The starting design was an 82-residue helical minibinder, modelled against a bacterial UPF0033 domain-containing protein. It lay against a mostly helical face of the target, using its second and third helices and the loop between them.

Target sequence: MEAAVRIDTRGALCPMPILELAKAMRALAPGTLVELVSTDRGLEADLPAWCEATGNPLVRMERRERLYVGWVRKAG

Starting binder sequence: MSEEERERRADKRLLRAMIADLDRAEREAGVPGAPDWFKDGIRELIEMPFSDLRVLVPFFVKKFPEIKEMLRRIRESGLGAQ

A model of the two together, with the target as the first chain:
């Protein structure tokens, strides 16, 4: 699935990927699909929790060995 | 003072206390201090709008005990890196 915005936080540790996502989301139009890329296993729990707390739907999440990728839609 | 304003002030006090606690742990251990990336993240969070601050505080709170434990282990091990 193609995303309009890709946020690469590989190498950053929890909770920094979530902080970067929150920062980027402030500038995005409602409906924007965001791809968040991380190497931190904490994302598996943190991203769903953040999405629930903010109302931005978690569309999909994948894990490929040490890579975690989440697709979040800006709510709006 | 509104409840929202009170909660924002409490969250900021907590975050500043976490930084102070990490700095104190560094002084007591006699080694390089808490991870700069974590403290820098807290400083950045303090300046964010309340809606973001409120949502993000729990993520930093959850990570804080791990950071403290890491510093404790370094102190007890004498910084012997493998």
């Amino acid at each position: 699935m193609e995303a309009a915005v890709r946020i690469d936080t590989r190498g950053a540790l929890c909770p920094m990927p979530i902080l970067e996502l929150a920062k980027a989301m402030r500038a995005l139009a409602p409906g924007t699909l965001v791809e968040l890329v991380s190497t931190d296993r904490g994302l598996e729990a943190d991203l769903p929790a953040w999405c629930e707390a903010t109302g931005n739907p978690l569309v999909r999440m994948e894990r490929r060995e040490r890579l975690y990728v989440g697709w979040v839609r800006k709510a709006g | 003072m509104s409840e929202e304003e009170r909660e924002r002030r409490a969250d900021k006090r907590l975050l500043r206390a976490m930084i102070a606690d990490l700095d104190r742990a560094e002084r007591e251990a006699g080694v390089p201090g808490a991870p700069d990336w974590f403290k820098d993240g807290i400083r950045e969070l303090i300046e964010m709008p309340f809606s973001d601050l409120r949502v993000l505080v729990p993520f930093f709170v959850k990570k804080f005990p791990e950071i403290k434990e890491m510093l404790r282990r370094i102190r007890e091990s004498g910084l012997g890196a493998q």

All structures and effects described here came from computation, and none was measured in an experiment.

The middle of the interface was hydrophobic. Binder Trp37 rested on target Leu13 and Met16, while binder Phe38, Phe60 and Lys63 gathered around target Pro15. Binder Met48, Val55, Leu56 and Phe59 covered the neighboring target helices. Salt bridges joined binder Glu44 to target Lys23, binder Asp52 to target Arg26, and binder Lys62 to target Asp46. Each mutant was built on the running best, initially this design, and compared with it.

## Mutant 1: Phe59Glu + Lys62Asn

Both mutations fell in binder helix 3, where Phe59 lay against target Asp46, Ala49 and Trp50, and Lys62 paired with that same aspartate. The result was a large predicted loss, and the mutant could not be placed reliably on the target. It probably suffered from trading an aromatic ring for a negative charge near target Asp46 while also losing the positive charge there, though the two effects could not be separated.

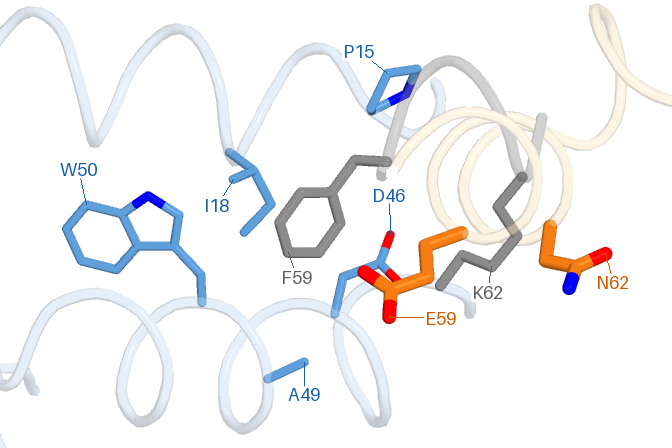
Phe59Glu + Lys62Asn laid onto the earlier design's pose, with old side chains in gray, new ones in orange, and target Pro15, Ile18, Asp46, Ala49 and Trp50 in blue. In every panel, a dashed line is a polar contact in that particular model; some don't hold up in repeat predictions, and the text doesn't count them.

## Mutant 2: Glu44Trp + Phe60Leu

Glu44, in binder helix 2, touched target Leu19 and bridged to Lys23, although it also sat near the like charge of target Glu20. Binder Phe60 met target Pro15. This pair brought a large predicted loss, again without a dependable binding position. The missing salt bridge, the missing ring beside the proline, or both may have been responsible.

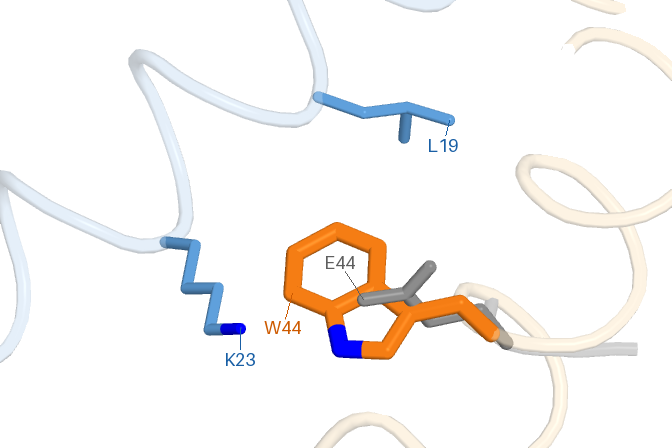
Binder Glu44Trp beside target Leu19 and Lys23.

## Mutant 3: Phe38Tyr + Phe59Ile

Binder Phe38 reached target Pro15 from helix 2, and binder Phe59 spanned target Asp46, Ala49 and Trp50. Replacing both left the prediction essentially unchanged, so the starting design remained the running best.

Tyr38 still met the proline. Ile59 kept only target Trp50, but binder Val55 picked up contacts with target Trp50 and Ala53. Position 59 apparently could do without a ring in this combination, perhaps because it stayed hydrophobic and its neighbor covered more surface.

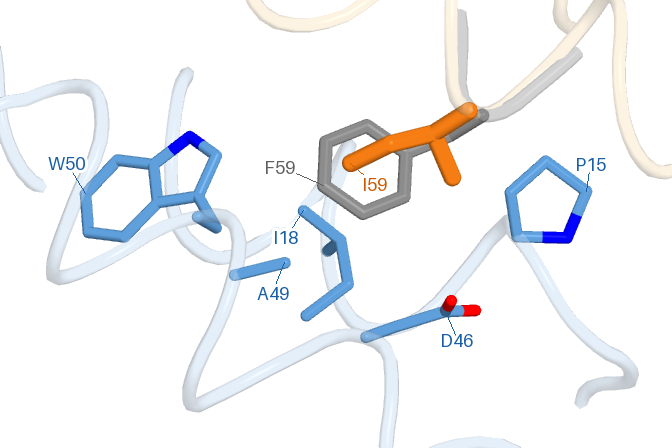
Binder Phe59Ile among target Pro15, Ile18, Asp46, Ala49 and Trp50.

## Mutant 4: Trp37Tyr + Asp52Trp

Trp37, in binder helix 2, covered target Leu13 and Met16, while Asp52, in helix 3, formed the salt bridge to target Arg26. Together the mutations gave a predicted loss.

Tyr37 kept the old contacts and added a hydrogen bond to the backbone of target Cys14. Trp52 spread over target Ala22, Arg26 and Trp50, but the salt bridge was gone, and binder Leu56 no longer reached target Ile18. The new contacts seemingly did not repay what had been given up.

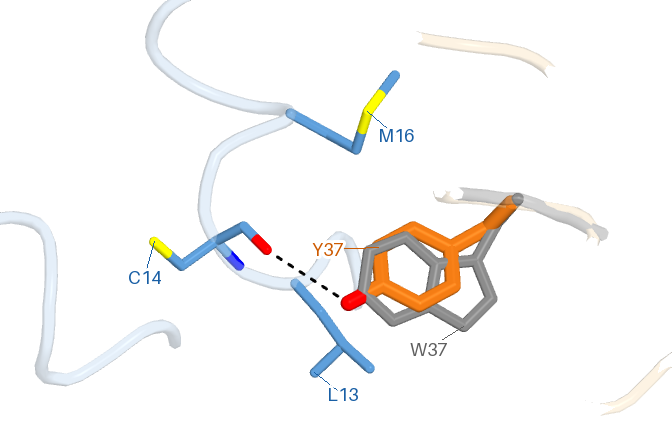
Binder Trp37Tyr with target Leu13, Cys14 and Met16.

## Mutant 5: Gly41Leu

Gly41, in binder helix 2, only grazed target Met16 and Leu19. Leucine here produced a large predicted loss, and no trustworthy arrangement of the complex emerged. A glycine with little contact can look like a gap to fill, but its lack of a side chain may be what lets two helices approach closely. Leucine probably held them apart.

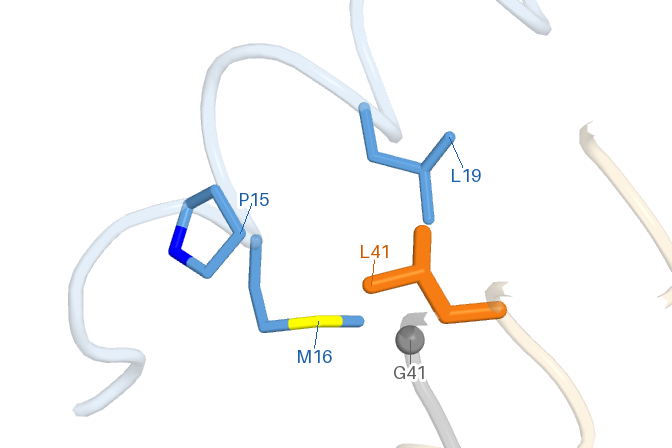
Binder Gly41Leu facing target Pro15, Met16 and Leu19.

## Mutant 6: Pro32Glu

Pro32 sat in the binder loop before helix 2 and had no lasting contact with the target. Its replacement gave a predicted gain, and this mutant became the running best.

Glu32 made no lasting contact either, so direct contacts did not explain the gain. Proline restricts the backbone, and removing it may have let the loop settle differently. Pro32Glu was carried forward.

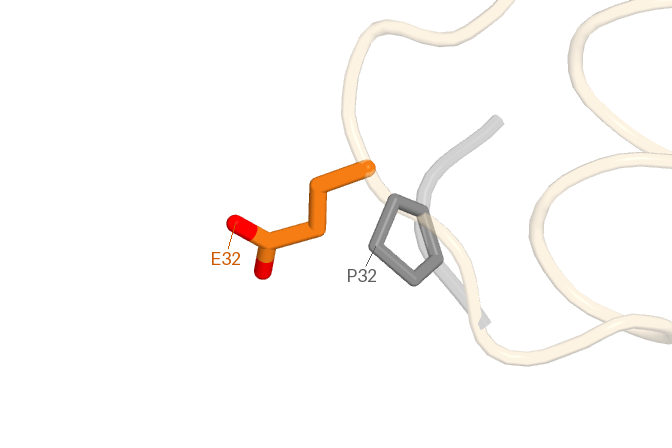
Binder Pro32Glu, with no target residue near enough to be drawn.

## Mutant 7: Phe38Tyr + Phe60Ile

These two binder phenylalanines converged on target Pro15 from different helices. A large predicted loss followed their replacement, even though Tyr38 and Ile60 both still touched the proline.

Phe38Tyr had been tolerated in mutant 3, which made Phe60Ile the likelier cause without isolating it. A flat aromatic face stacks well against a proline ring, and branched isoleucine may have reached the same residue with a poorer fit.

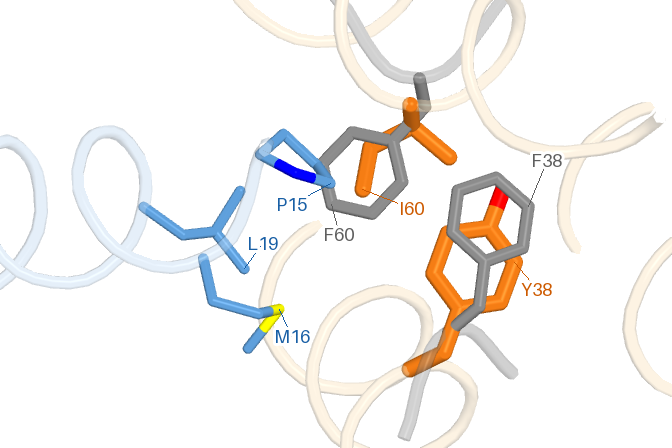
Binder Phe38Tyr + Phe60Ile around target Pro15, Met16 and Leu19.

## Mutant 8: Asp40Lys

This mutation reversed a charge in binder helix 2, at a position with no regular partner on the target. It was about neutral in the prediction and was not kept. Lys40 found no partner either, suggesting that charge mattered little at this spot.

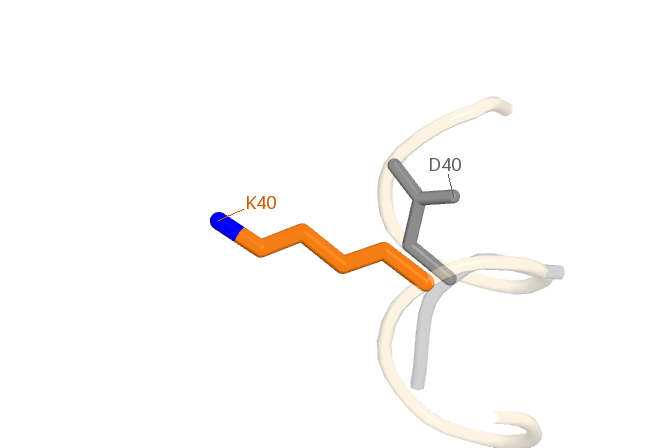
Binder Asp40Lys, with no target residue within drawing range.

## Mutant 9: Phe38Met

Here binder Phe38, which leaned on target Pro15, was changed alone. The predicted loss was large.

Met38 had no consistent hold on the target. The salt bridge from binder Asp52 to target Arg26 also disappeared, as did a contact that binder Phe59 made with target Pro15 in the running best. Since tyrosine had been tolerated in mutant 3, position 38 appeared to need an aromatic ring, for which a flexible hydrophobic chain was a poor substitute.

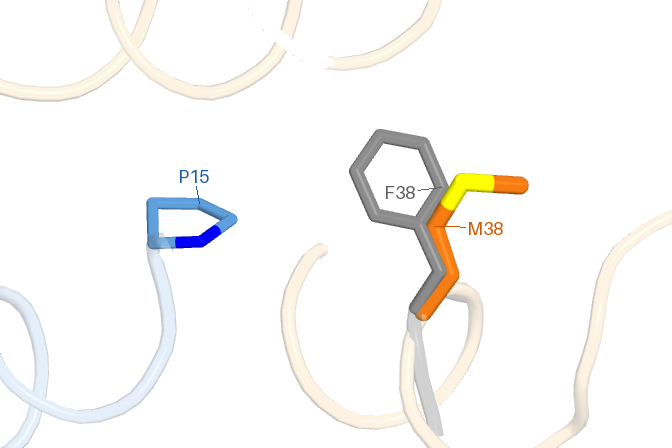
Binder Phe38Met next to target Pro15.

## Mutant 10: Val55Met

Val55, in binder helix 3, sat against target Thr54. Lengthening it to methionine led to a predicted loss.

Met55 reached target Ala53 as well as Thr54, and binder Leu56 gained contact with target Leu19 and Ala22, while binder Phe59 came away from target Pro15. The longer side chain may have shifted how helix 3 was seated. As in mutant 4, touching new residues did not ensure a better design.

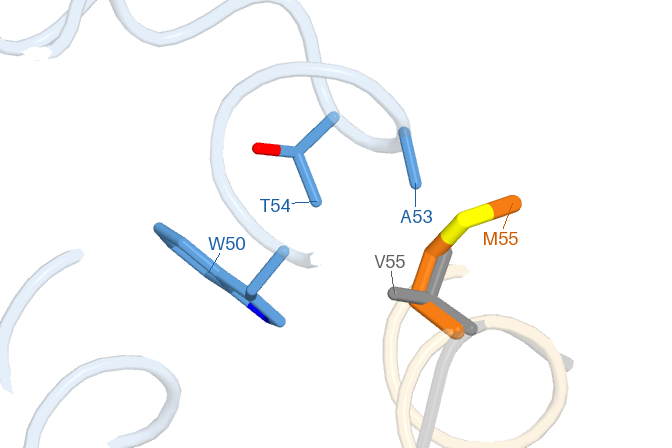
Binder Val55Met near target Trp50, Ala53 and Thr54.

## Mutant 11: Glu44Gln + Asp52Glu

Binder Glu44 lay along target Leu19 and Lys23, attracted by the lysine but close to Glu20, and binder Asp52 paired with target Arg26. The mutations brought no appreciable predicted change, and neither was carried forward.

Gln44 stayed on Leu19 and hydrogen-bonded to Lys23, while Glu52 preserved the salt bridge. Binder Met48 replaced Pro49 against the target arginine. Losing the charge at position 44 may have cost little because it removed a repulsion along with an attraction.

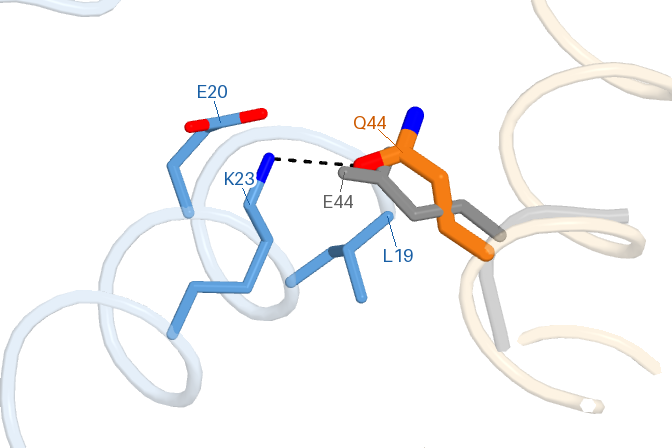
Binder Glu44Gln with target Leu19, Glu20 and Lys23.

## Mutant 12: Gly41Ser

Binder Gly41, in glancing contact with target Met16 and Leu19, received a small polar side chain. This caused a large predicted loss.

Ser41 brushed the same residues, and binder Phe59 lost target Pro15, a modest change for so large an effect. Even serine may have been too big for the space, or its hydroxyl may have been buried without a partner.

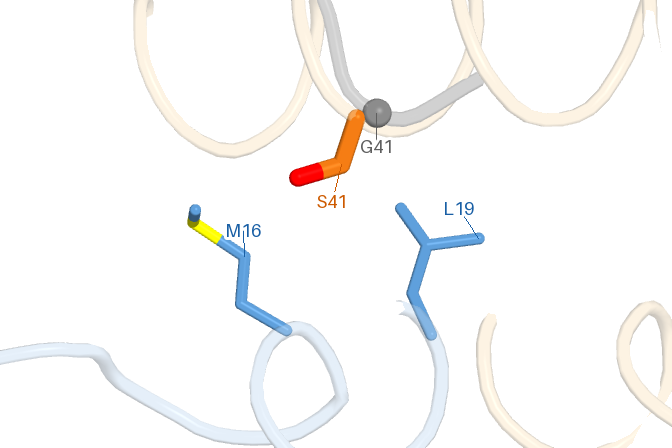
Binder Gly41Ser opposite target Met16 and Leu19.

## Mutant 13: Pro49Lys

Pro49, in the loop between binder helices 2 and 3, rested against target Arg26. Lysine in its place registered as a predicted loss.

Lys49 did not stay in touch with the target, although binder Leu56 gained target Ala22. A positive side chain is an unfavorable neighbor for arginine, and the proline may also have helped hold the loop in shape.

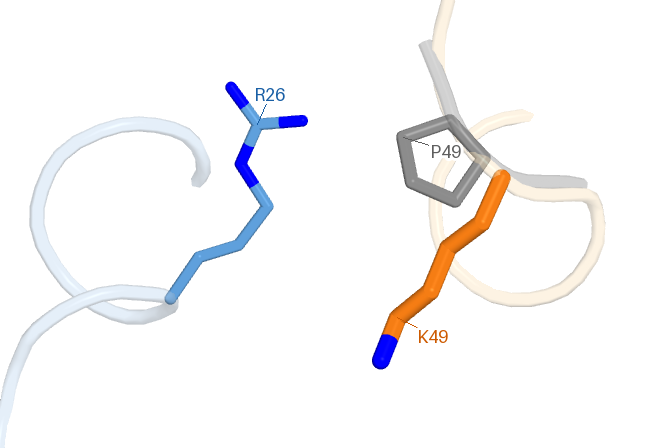
Binder Pro49Lys beside target Arg26.

## Mutant 14: Gly41Tyr

This mutation put an aromatic ring where binder Gly41 skimmed target Met16 and Leu19. The outcome was a large predicted loss, with the binder's placement left uncertain. Aliphatic, small polar and aromatic replacements had now all fared badly, so lack of room was the simplest shared explanation.

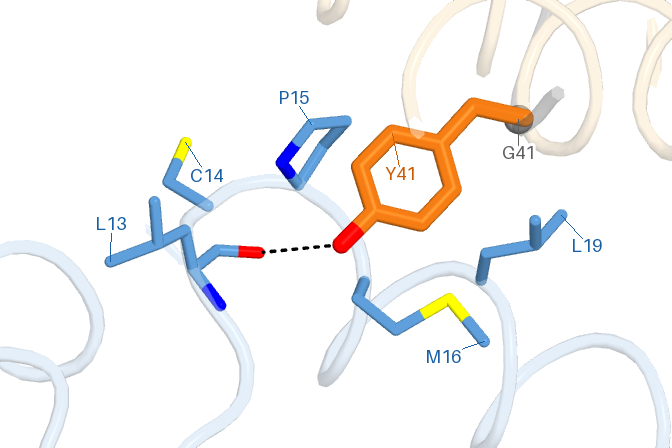
Binder Gly41Tyr with target Leu13, Cys14, Pro15, Met16 and Leu19.

## Mutant 15: Pro35Thr + Met70Glu

Neither Pro35, in binder helix 2, nor Met70, in helix 3, consistently touched the target. Changing them yielded a predicted gain, and both mutations joined Pro32Glu in the new running best.

Thr35 and Glu70 also stayed out of the interface. Binder Leu56 gained target Ala22 and binder Phe59 lost target Pro15, but both shifts had also accompanied the loss in mutant 10, so the contacts offered no clear explanation. An effect on the binder's own shape or charge was possible, and neither mutation could be credited alone.

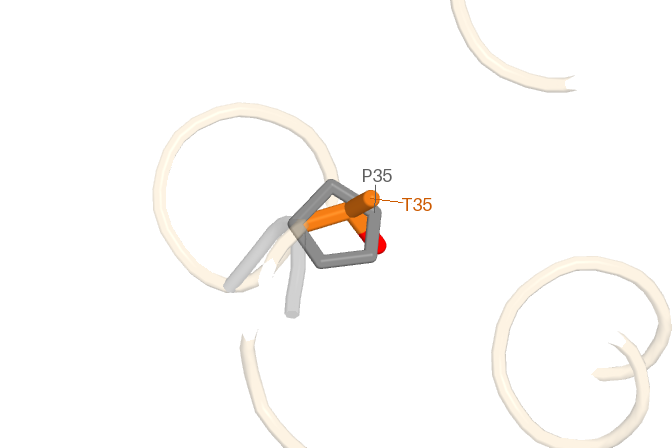
Binder Pro35Thr, with no target residue close enough to appear.

## Mutant 16: Glu44Trp + Leu56Met

In the running best, binder Glu44 bridged to target Lys23, and binder Leu56 nestled against target Ile18 and Ala22. The double mutant showed a predicted loss.

Trp44 lay over target Leu19 and Lys23, which binder Met48 left for Arg26. Met56 kept target Ile18 but exchanged Ala22 for Leu19, which binder Phe60 now also reached. Tryptophan may have displaced Met48 while giving up a polar interaction, though Leu56Met could have contributed. The loss was milder than in mutant 2, hinting that Phe60Leu had done some of the damage there.

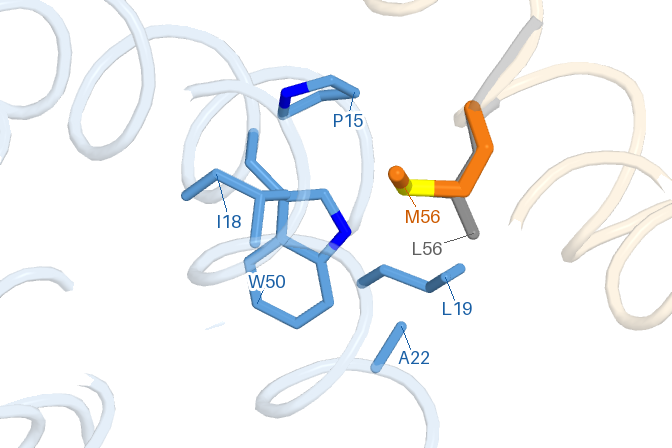
Binder Leu56Met among target Pro15, Ile18, Leu19, Ala22 and Trp50.

## Mutant 17: Trp37Tyr + Phe60Tyr

Binder Trp37 contacted target Leu13 and Met16, and binder Phe60 contacted target Pro15 and Met16. With tyrosine at both positions came a large predicted loss.

Tyr37 kept Leu13 and Tyr60 kept Pro15, but both let go of Met16, while binder Glu44 regained target Leu19. Uncovering the methionine, or bringing a hydroxyl into the hydrophobic center, plausibly explained the result. Trp37Tyr had also been part of the loss in mutant 4, so either mutation may have mattered.

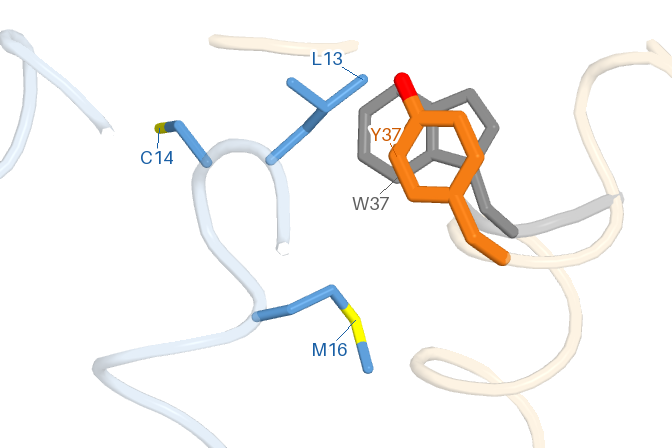
Binder Trp37Tyr alongside target Leu13, Cys14 and Met16.

## The final design

The overall best was mutant 15, carrying Pro32Glu + Pro35Thr + Met70Glu.

Final binder sequence: MSEEERERRADKRLLRAMIADLDRAEREAGVEGATDWFKDGIRELIEMPFSDLRVLVPFFVKKFPEIKEELRRIRESGLGAQ

It showed a large predicted gain over the starting design, and its interface was modelled with confidence. Every original interface residue was retained, and all the accepted mutations lay at positions without sustained target contact.

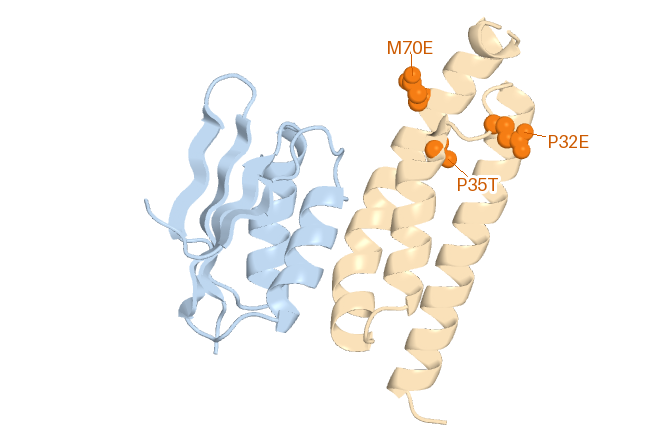
The final complex, with the target in pale blue, the binder in pale orange, and the side chains changed by Pro32Glu + Pro35Thr + Met70Glu as orange spheres.

## What this target wants from a binder

The predictions favored aromatic cover over target Leu13, Pro15 and Met16, supplied by binder Trp37, Phe38 and Phe60, with glycine at binder position 41. The evidence was most direct for Gly41 and for a ring at position 38. Every mutant that replaced Phe60 suffered a large predicted loss, though always with a second mutation present.

Around that center, the favored binder kept hydrophobic side chains: Met48 on target Leu19 and Lys23, Pro49 on Arg26, Val55 on Thr54, Leu56 on Ile18 and Ala22, and Phe59, or possibly isoleucine, on Trp50. The target's charges were best met by glutamate or glutamine at binder position 44 for Lys23, an acid at 52 for Arg26 and, less certainly, lysine at 62 for Asp46.

The predictions argued against adding a side chain at binder position 41, and against methionine at 38 or 55 and lysine at 49. Paired mutations also cast doubt on tyrosine at 37, an acid at 59 and tryptophan in place of the salt bridges at 44 and 52. They favored preserving this contact surface and varying the binder positions outside it.